Mutating an antibody Fv against a FabA/FabZ dehydratase

The target is the beta-hydroxyacyl-(acyl-carrier-protein) dehydratase FabA/FabZ from Desulfovibrionaceae.

Target sequence: MDLRNHIENSATTLESRDGAYTRSFCFKPDFPGFDGHFPDNPILPGVVQVLLGELSSLIGLSAEYPNKKFTLESVTRCKFLRPVKPDETLCLKFTIKAKELKYITICSLTVNGETAASYQLIFSPKADL

Starting Fv, with heavy (HC) and light (LC) chains each numbered sequentially: VH: EVQLVQSGAEVKKPGSSVKVSCKASGGTFRRYVISWVRQAPGQGLEWMGAIYPRRGTTNYAQKFQGRVTITADESTSTAYMELSSLRSEDTAVYYCARGSLWSLAGGYWGQGTLVTVSS VL: NFMLTQPHSVSESPGKTVTISCTRSSGDLIINGVQWYQQRPGSAPTTVIYEFIIRFSGVPDRFSGSIDSSSNSASLTISGLKTEDEADYYCQSFDFSTKYYVFGGGTKLTVL

The two are predicted to dock like this:
């Protein structure tokens, strides 16, 4: 499967400023993630929206903690507030909080300044083998 | 609103075949996945396979490979499931479901078709 | 090529809360999504929760979904149980690599 490749090919470079990370995405109508979701009214699935945060958070975590690898443990406070349609520019913004052995990314997705989704991703460092 | 209407109940002898239809009213199914799911008496839901008409592709669960054929006629918005070499264990209610690429979360299931295989 | 494991049955009294678990044997549950279906006797299944936590239209807010990535599991929670909630509940996930739709074995909920 090339879903992650499709996402990365639709994404800008992750940028960092003042402790916040940003990245933008634009999905064309032929993106497989729209199939069956929903005909005549394509809407980006919520699972894909969370995946955008996970992939981008891992990039940010790798930049701040280059000698660590991370596993997503949970998704909390997840809300979907407006549909995301093909050809819309979707802006992801997140911050990273580190507490004990937990690394939390606080994520929002916006379209033209309107919040489309918000959620928090909780990561743990991978155990060494 | 979309409804999935299936063909009526059938009684079959072992070794024969059955073909169940599923007609979608009130829309097309070109960009949907149409799945077939069966349920034997007192048992859980078992996915059999699916067709994705937009790409003309089918996918079958390993258990049914070689015995199941799923087709679609876009001009009539009708999908079909044919199961061959029937055995008594194939006695079940057969459902069609219309969903996204990711799930059956379109919320539309057919009413079910009881197929009884008895000697 | 994965399994979804659910408890065979759960029971609880009216007004109480029940949680039904769904554990995926391999692969990342979050990427593949989780749906929950309700099936009353003699009826076709209906969608309760899709994409982990989103209630389907018309589903009461006492139904909720959650995920726990550390155990690779999802849960359906029903609070304020009513006798009408007595049904079989199935989780379902999608295997992105094989395009298979995989169902859990189902959980019979009894409201006593």
């Amino acid at each position: 499967m090339d879903l992650r490749n499709h996402i990365e090919n639709s994404a800008t470079t992750l940028e960092s400023r003042d402790g916040a990370y940003t990245r933008s995405f634009c999905f064309k109508p032929d993106f497989p993630g729209f199939d069956g979701h929903f005909p005549d009214n394509p809407i980006l699935p919520g699972v894909v929206q969370v995946l955008l945060g996970e992939l981008s958070s891992l990039i940010g975590l790798s930049a701040e903690y280059p000698n660590k690898k991370f596993t997503l443990e949970s998704v909390t406070r997840c809300k979907f507030l407006r549909p995301v349609k093909p050809d819309e520019t979707l802006c992801l913004k997140f911050t990273i909080k580190a507490k004990e052995l937990k690394y939390i990314t606080i994520c929002s997705l916006t379209v033209n300044g309107e919040t489309a989704a918000s959620y928090q991703l909780i990561f743990s460092p991978k155990a060494d083998l | 609103e979309v409804q999935l209407v299936q063909s009526g109940a059938e009684v079959k002898k072992p070794g024969s075949s059955v073909k169940v239809s599923c007609k979608a009213s009130g829309g097309t199914f070109r960009r949907y996945v149409i799945s077939w799911v069966r349920q034997a008496p007192g048992q859980g839901l078992e996915w059999m396979g699916a067709i994705y008409p937009r790409r003309g592709t089918t996918n079958y669960a390993q258990k049914f490979q070689g015995r199941v054929t799923i087709t679609a006629d876009e001009s009539t918005s009708t999908a079909y499931m044919e199961l061959s070499s029937l055995r008594s264990e194939d006695t079940a209610v057969y459902y069609c479901a219309r969903g996204s690429l990711w799930s059956l979360a379109g919320g539309y299931w057919g009413q079910g078709t009881l197929v009884t295989v008895s000697s | 090529n994965f399994m979804l494991t659910q408890p065979h049955s759960v029971s609880e009294s009216p007004g109480k809360t029940v949680t039904i678990s769904c554990t995926r044997s391999s692969g990342d549950l979050i990427i593949n999504g989780v749906q929950w279906y309700q099936q009353r006797p003699g009826s076709a299944p209906t969608t309760v929760i899709y994409e982990f936590i989103i209630r389907f239209s018309g589903v009461p807010d006492r139904f909720s979904g959650s995920i726990d990535s550390s155990s690779n599991s999802a849960s359906l929670t029903i609070s304020g149980l009513k006798t009408e909630d007595e049904a079989d509940y199935y989780c379902q996930s999608f295997d992105f690599s094989t395009k298979y739709y995989v169902f859990g074995g189902g959980t019979k909920l009894t409201v006593l």

All structures and binding changes described here are computed predictions, untested by experiment.

The first variant combines HC R55Y with LC I30V, and the modelled interface improves greatly. The starting Fv cannot be placed reliably on the target, whereas this one can. HC Tyr55, in CDR-H2, lies against target Met1 and Pro32, while LC Val30, in CDR-L1, meets target Val75 and Cys78. Both pairings plausibly bury nonpolar surface, but this comparison cannot divide the credit. The variant becomes the current lead.

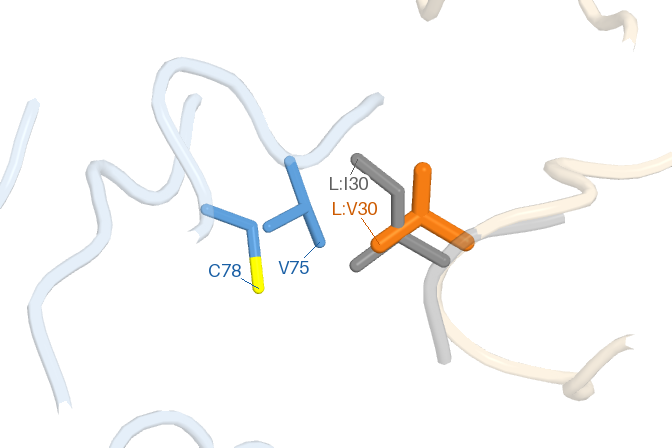
LC I30V beside target Val75 and Cys78, with the old binder laid onto the new pose, the old side chain gray, the new one orange and target residues blue. Throughout, dashed lines are the polar contacts of just the one model drawn; only those that persist from model to model count as bonds in the text.

Next comes HC Y52M with LC V30M, a pair predicted to be deleterious. In CDR-H2, HC Tyr52 rests on target Asp35 and hydrogen-bonds to it; methionine lacks the hydroxyl and finds no lasting contact. LC Met30 only grazes target Val75, where the compact valine fits against both Val75 and Cys78. LC Phe96 also loses target Val47. Either mutation could be responsible, and neither is kept.

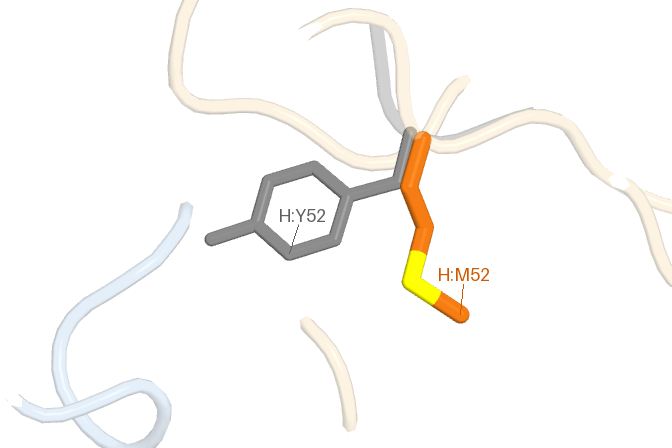
HC Y52M, with the old binder laid onto the new pose and no target residue near enough to draw.

With HC W102G, in CDR-H3, predicted binding is sharply reduced. The tryptophan covers a nonpolar patch formed by target Leu3, Gly33, Pro45, Val47 and Val48, whereas glycine merely brushes Val47. The Fv shifts, gaining LC contacts with target Gly46, Val47 and Phe80, but HC Tyr32 leaves target Pro39 and LC Glu51 loses its hydrogen bond to the target Gly46 backbone. The new contacts apparently cannot make up for the missing ring, and the current lead stands.

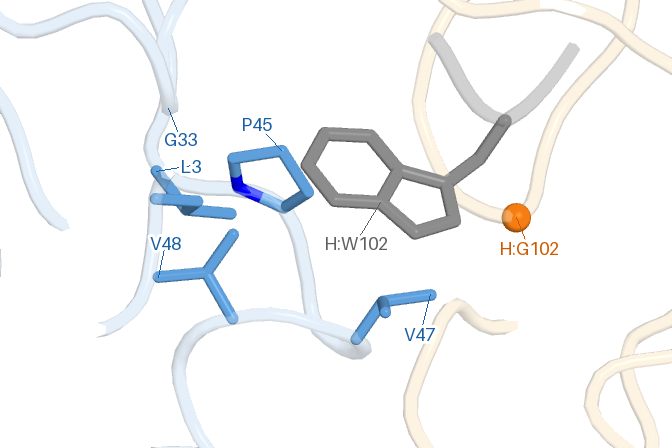
HC W102G with target Leu3, Gly33, Pro45, Val47 and Val48.

HC R54K exchanges one positive residue for another in CDR-H2 and is predicted to be harmful. Arginine forms a salt bridge with target Asp35 and a hydrogen bond to the backbone of target Asp30. Lysine keeps only the salt bridge, and neighbouring HC Tyr55 loses target Pro32. Arginine's broad guanidinium group probably spans partners that a single amino group cannot, so it stays.

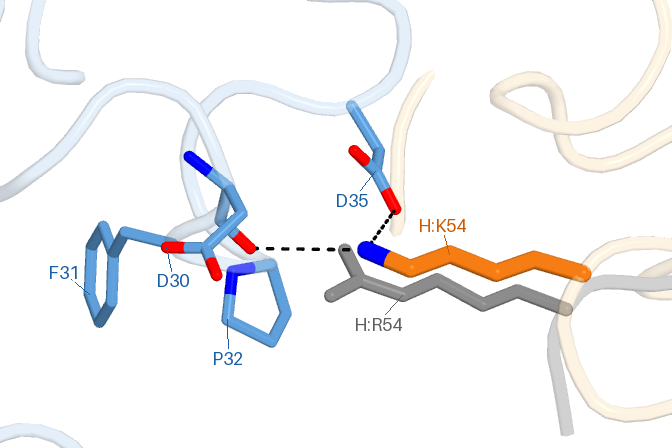
HC R54K with target Asp30, Phe31, Pro32 and Asp35.

At the same position, HC R54W makes the modelled interface deteriorate severely, leaving no dependable placement of the Fv. Tryptophan cannot form the salt bridge to target Asp35, and its rigid bulk may fit poorly where arginine reaches the Asp30 backbone. The mutation is dropped.

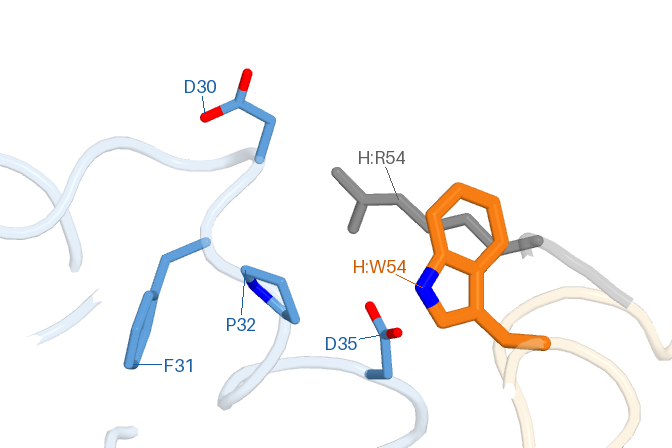
HC R54W with target Asp30, Phe31, Pro32 and Asp35.

HC R31L/G99T alters CDR-H1 and CDR-H3 together and is predicted to be strongly deleterious. In the current lead, HC Arg31 hydrogen-bonds to the backbones of target Pro29 and Phe31, lies along Asp30 and Asp35, and forms a salt bridge with Asp35. Its own backbone bonds to that of target Gly36. HC Gly99 just reaches target Asp35 and Gly36. Leucine removes the side chain's polar bonds and threonine may crowd the loop, but the variant's pose is too uncertain to check this. Neither is carried forward.

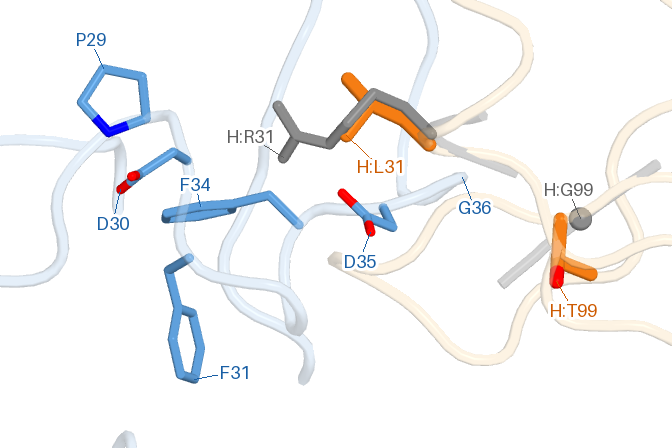
HC R31L/G99T laid onto the earlier design's pose, with target Pro29, Asp30, Phe31, Phe34, Asp35 and Gly36.

For HC R31W/Y52K, predicted binding is greatly reduced, and again no trustworthy pose emerges. Both of the original side chains engage target Asp35. A lysine at HC position 52 supplies a positive charge as the one at 31 disappears, so the result suggests that charge alone is insufficient without suitable geometry. The current lead is retained.

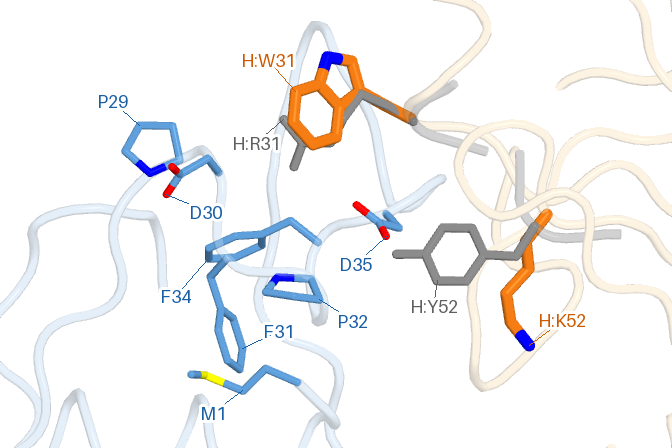
HC R31W/Y52K with target Met1, Pro29, Asp30, Phe31, Pro32, Phe34 and Asp35.

Back in CDR-H3, HC R102 is introduced by the mutation W102R, which is predicted to be very harmful. The Fv no longer settles into a credible pose. Arginine is large, but burying its charge against the nonpolar patch around target Pro45 and Val47 is probably costly. Tryptophan is kept.

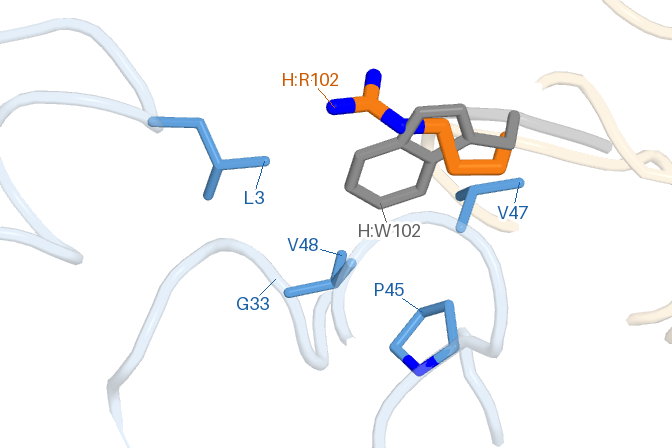
HC W102R with target Leu3, Gly33, Pro45, Val47 and Val48.

LC I31K puts a charge into CDR-L1 and is predicted to be beneficial. Isoleucine sits against target Leu72 and Val75; lysine gives up that packing for a salt bridge with target Glu54. Having an acidic partner within reach likely makes the exchange worthwhile. This variant becomes the current lead.

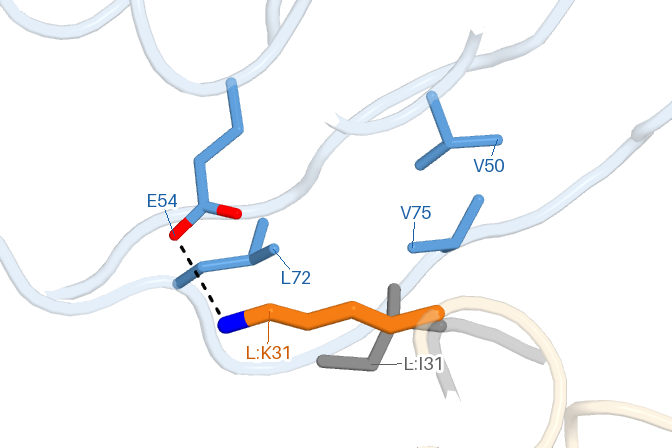
LC I31K with target Val50, Glu54, Leu72 and Val75.

With HC Y32E/Y55S, the modelled interface deteriorates markedly. In CDR-H1, HC Glu32 still meets target Gly36 and Pro39 as tyrosine does, but the short HC Ser55 loses target Met1 and Pro32. Packing appears elsewhere on target His37, Phe38 and Pro39, while polar links vanish: HC Arg54 to the target Asp30 backbone, LC Asp28 to the target Val75 backbone, and LC Lys31 to target Glu54. The disturbance thus reaches both chains and cannot be assigned to one mutation. Both are discarded.

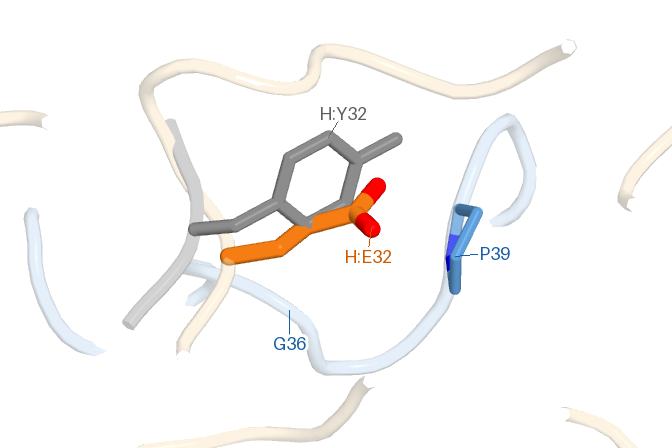
HC Y32E with target Gly36 and Pro39.

HC Y55R restores the starting residue, and predicted binding is reduced. Arginine hydrogen-bonds to the backbone of target Met1 but gives up tyrosine's packing on Met1 and Pro32, and HC Leu101 also loses Met1. This variant isolates position 55 and suggests that an aromatic face serves better here than the added hydrogen bond. Tyrosine stays.

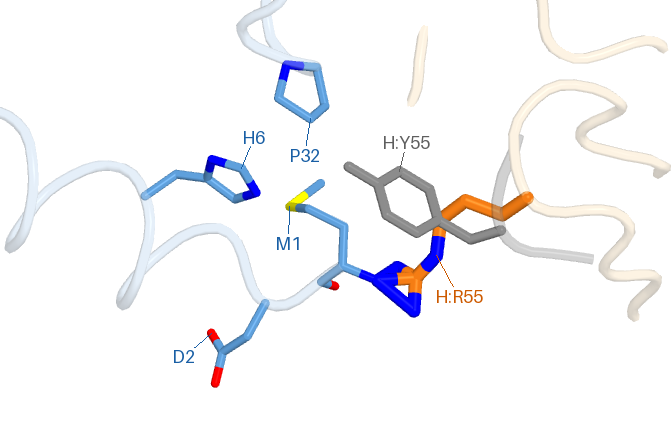
HC Y55R with target Met1, Asp2, His6 and Pro32.

In CDR-L3, LC K99Y is predicted to be helpful. The lysine only skims target Met1 and the tyrosine has no persistent target contact, so the contacts do not explain the gain. The mutation joins the current lead.

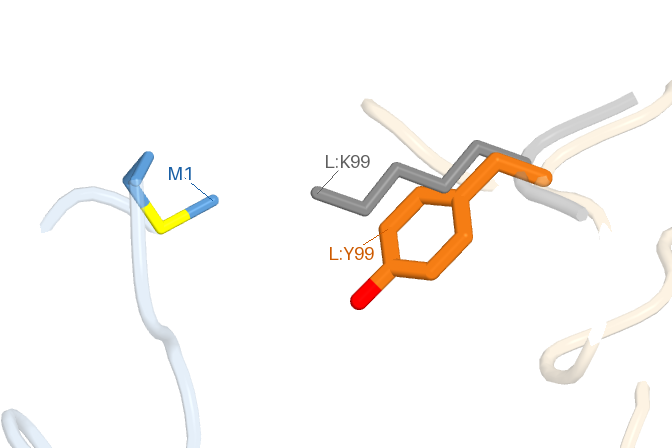
LC K99Y with target Met1.

HC R54I places a branched nonpolar residue in CDR-H2 and is predicted to be highly deleterious. Isoleucine scarcely reaches target Asp35, forfeiting both the salt bridge and the bond to the Asp30 backbone. HC Arg31 also loses its bond to the target Pro29 backbone, although LC Lys31 gains packing on target Leu72. Since lysine costs less than isoleucine or tryptophan, both charge and hydrogen-bonding reach seem to matter here. The current lead is unchanged.

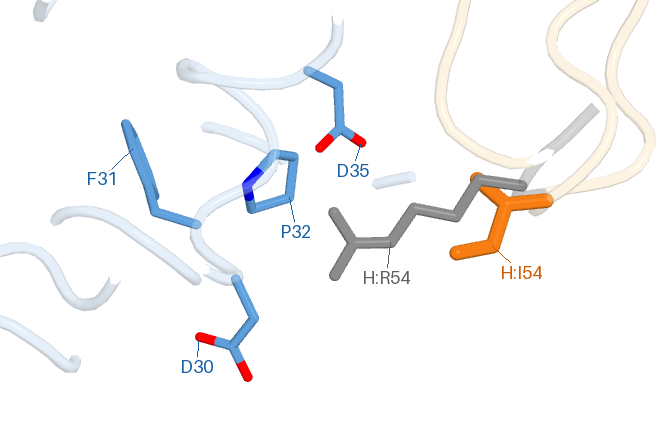
HC R54I with target Asp30, Phe31, Pro32 and Asp35.

When HC W102H is paired with LC I54N, predicted binding is improved. Histidine keeps target Pro45 and Val47 while releasing Leu3, Gly33 and Val48. Meanwhile HC Leu101 takes up target Leu3, HC Tyr55 reaches target His6, and LC Glu51 gains a hydrogen bond to the target Val47 backbone. A smaller ring may let neighbours settle closer while preserving packing that glycine and arginine do not supply. LC position 54, in CDR-L2, makes no stable target contact before or after, but an indirect contribution cannot be excluded. Both mutations are kept.

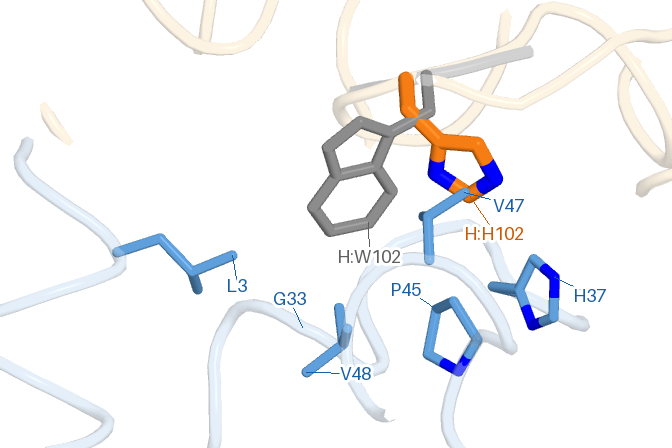
HC W102H with target Leu3, Gly33, His37, Pro45, Val47 and Val48.

This variant is the best design overall, carrying HC R55Y/W102H and LC I30V/I31K/I54N/K99Y. Its interface is modelled with confidence, and predicted binding is greatly improved over the start.

Final sequence: VH: EVQLVQSGAEVKKPGSSVKVSCKASGGTFRRYVISWVRQAPGQGLEWMGAIYPRYGTTNYAQKFQGRVTITADESTSTAYMELSSLRSEDTAVYYCARGSLHSLAGGYWGQGTLVTVSS VL: NFMLTQPHSVSESPGKTVTISCTRSSGDLVKNGVQWYQQRPGSAPTTVIYEFINRFSGVPDRFSGSIDSSSNSASLTISGLKTEDEADYYCQSFDFSTYYYVFGGGTKLTVL

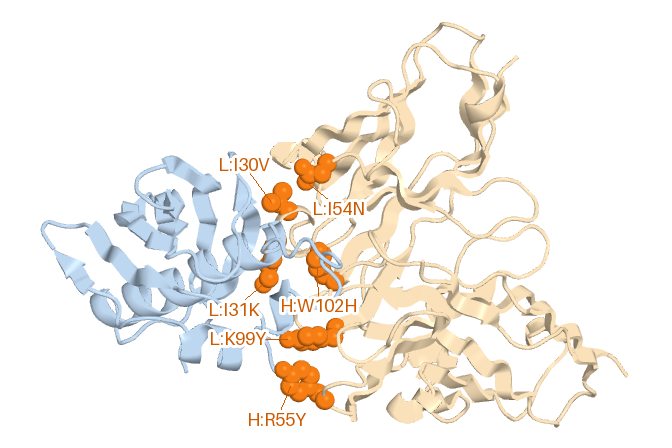
The whole final complex, with the target pale blue, the binder pale orange and side chains that differ from the start as orange spheres.

The predictions favor a binder that surrounds target Asp35 and the nearby backbone with well-placed hydrogen-bond donors: HC Arg31, Tyr52 and Arg54. The evidence is clearest for Arg54, since the others are changed only in pairs. Nonpolar patches favor rings, with HC Tyr55 on target Met1 and Pro32, and histidine or tryptophan at HC position 102 on target Pro45 and Val47. On the other chain, the favored design sets compact LC Val30 against target Val75 and Cys78, pairs LC Lys31 with target Glu54, and bonds LC Glu51 to target His37 and the Gly46 and Val47 backbone.

The predictions argue against replacing the arginines around target Asp35, even with lysine at HC position 54, against giving up the ring at HC position 55, and against glycine or arginine at HC position 102. A new positive charge appears most useful where the target offers an acidic partner.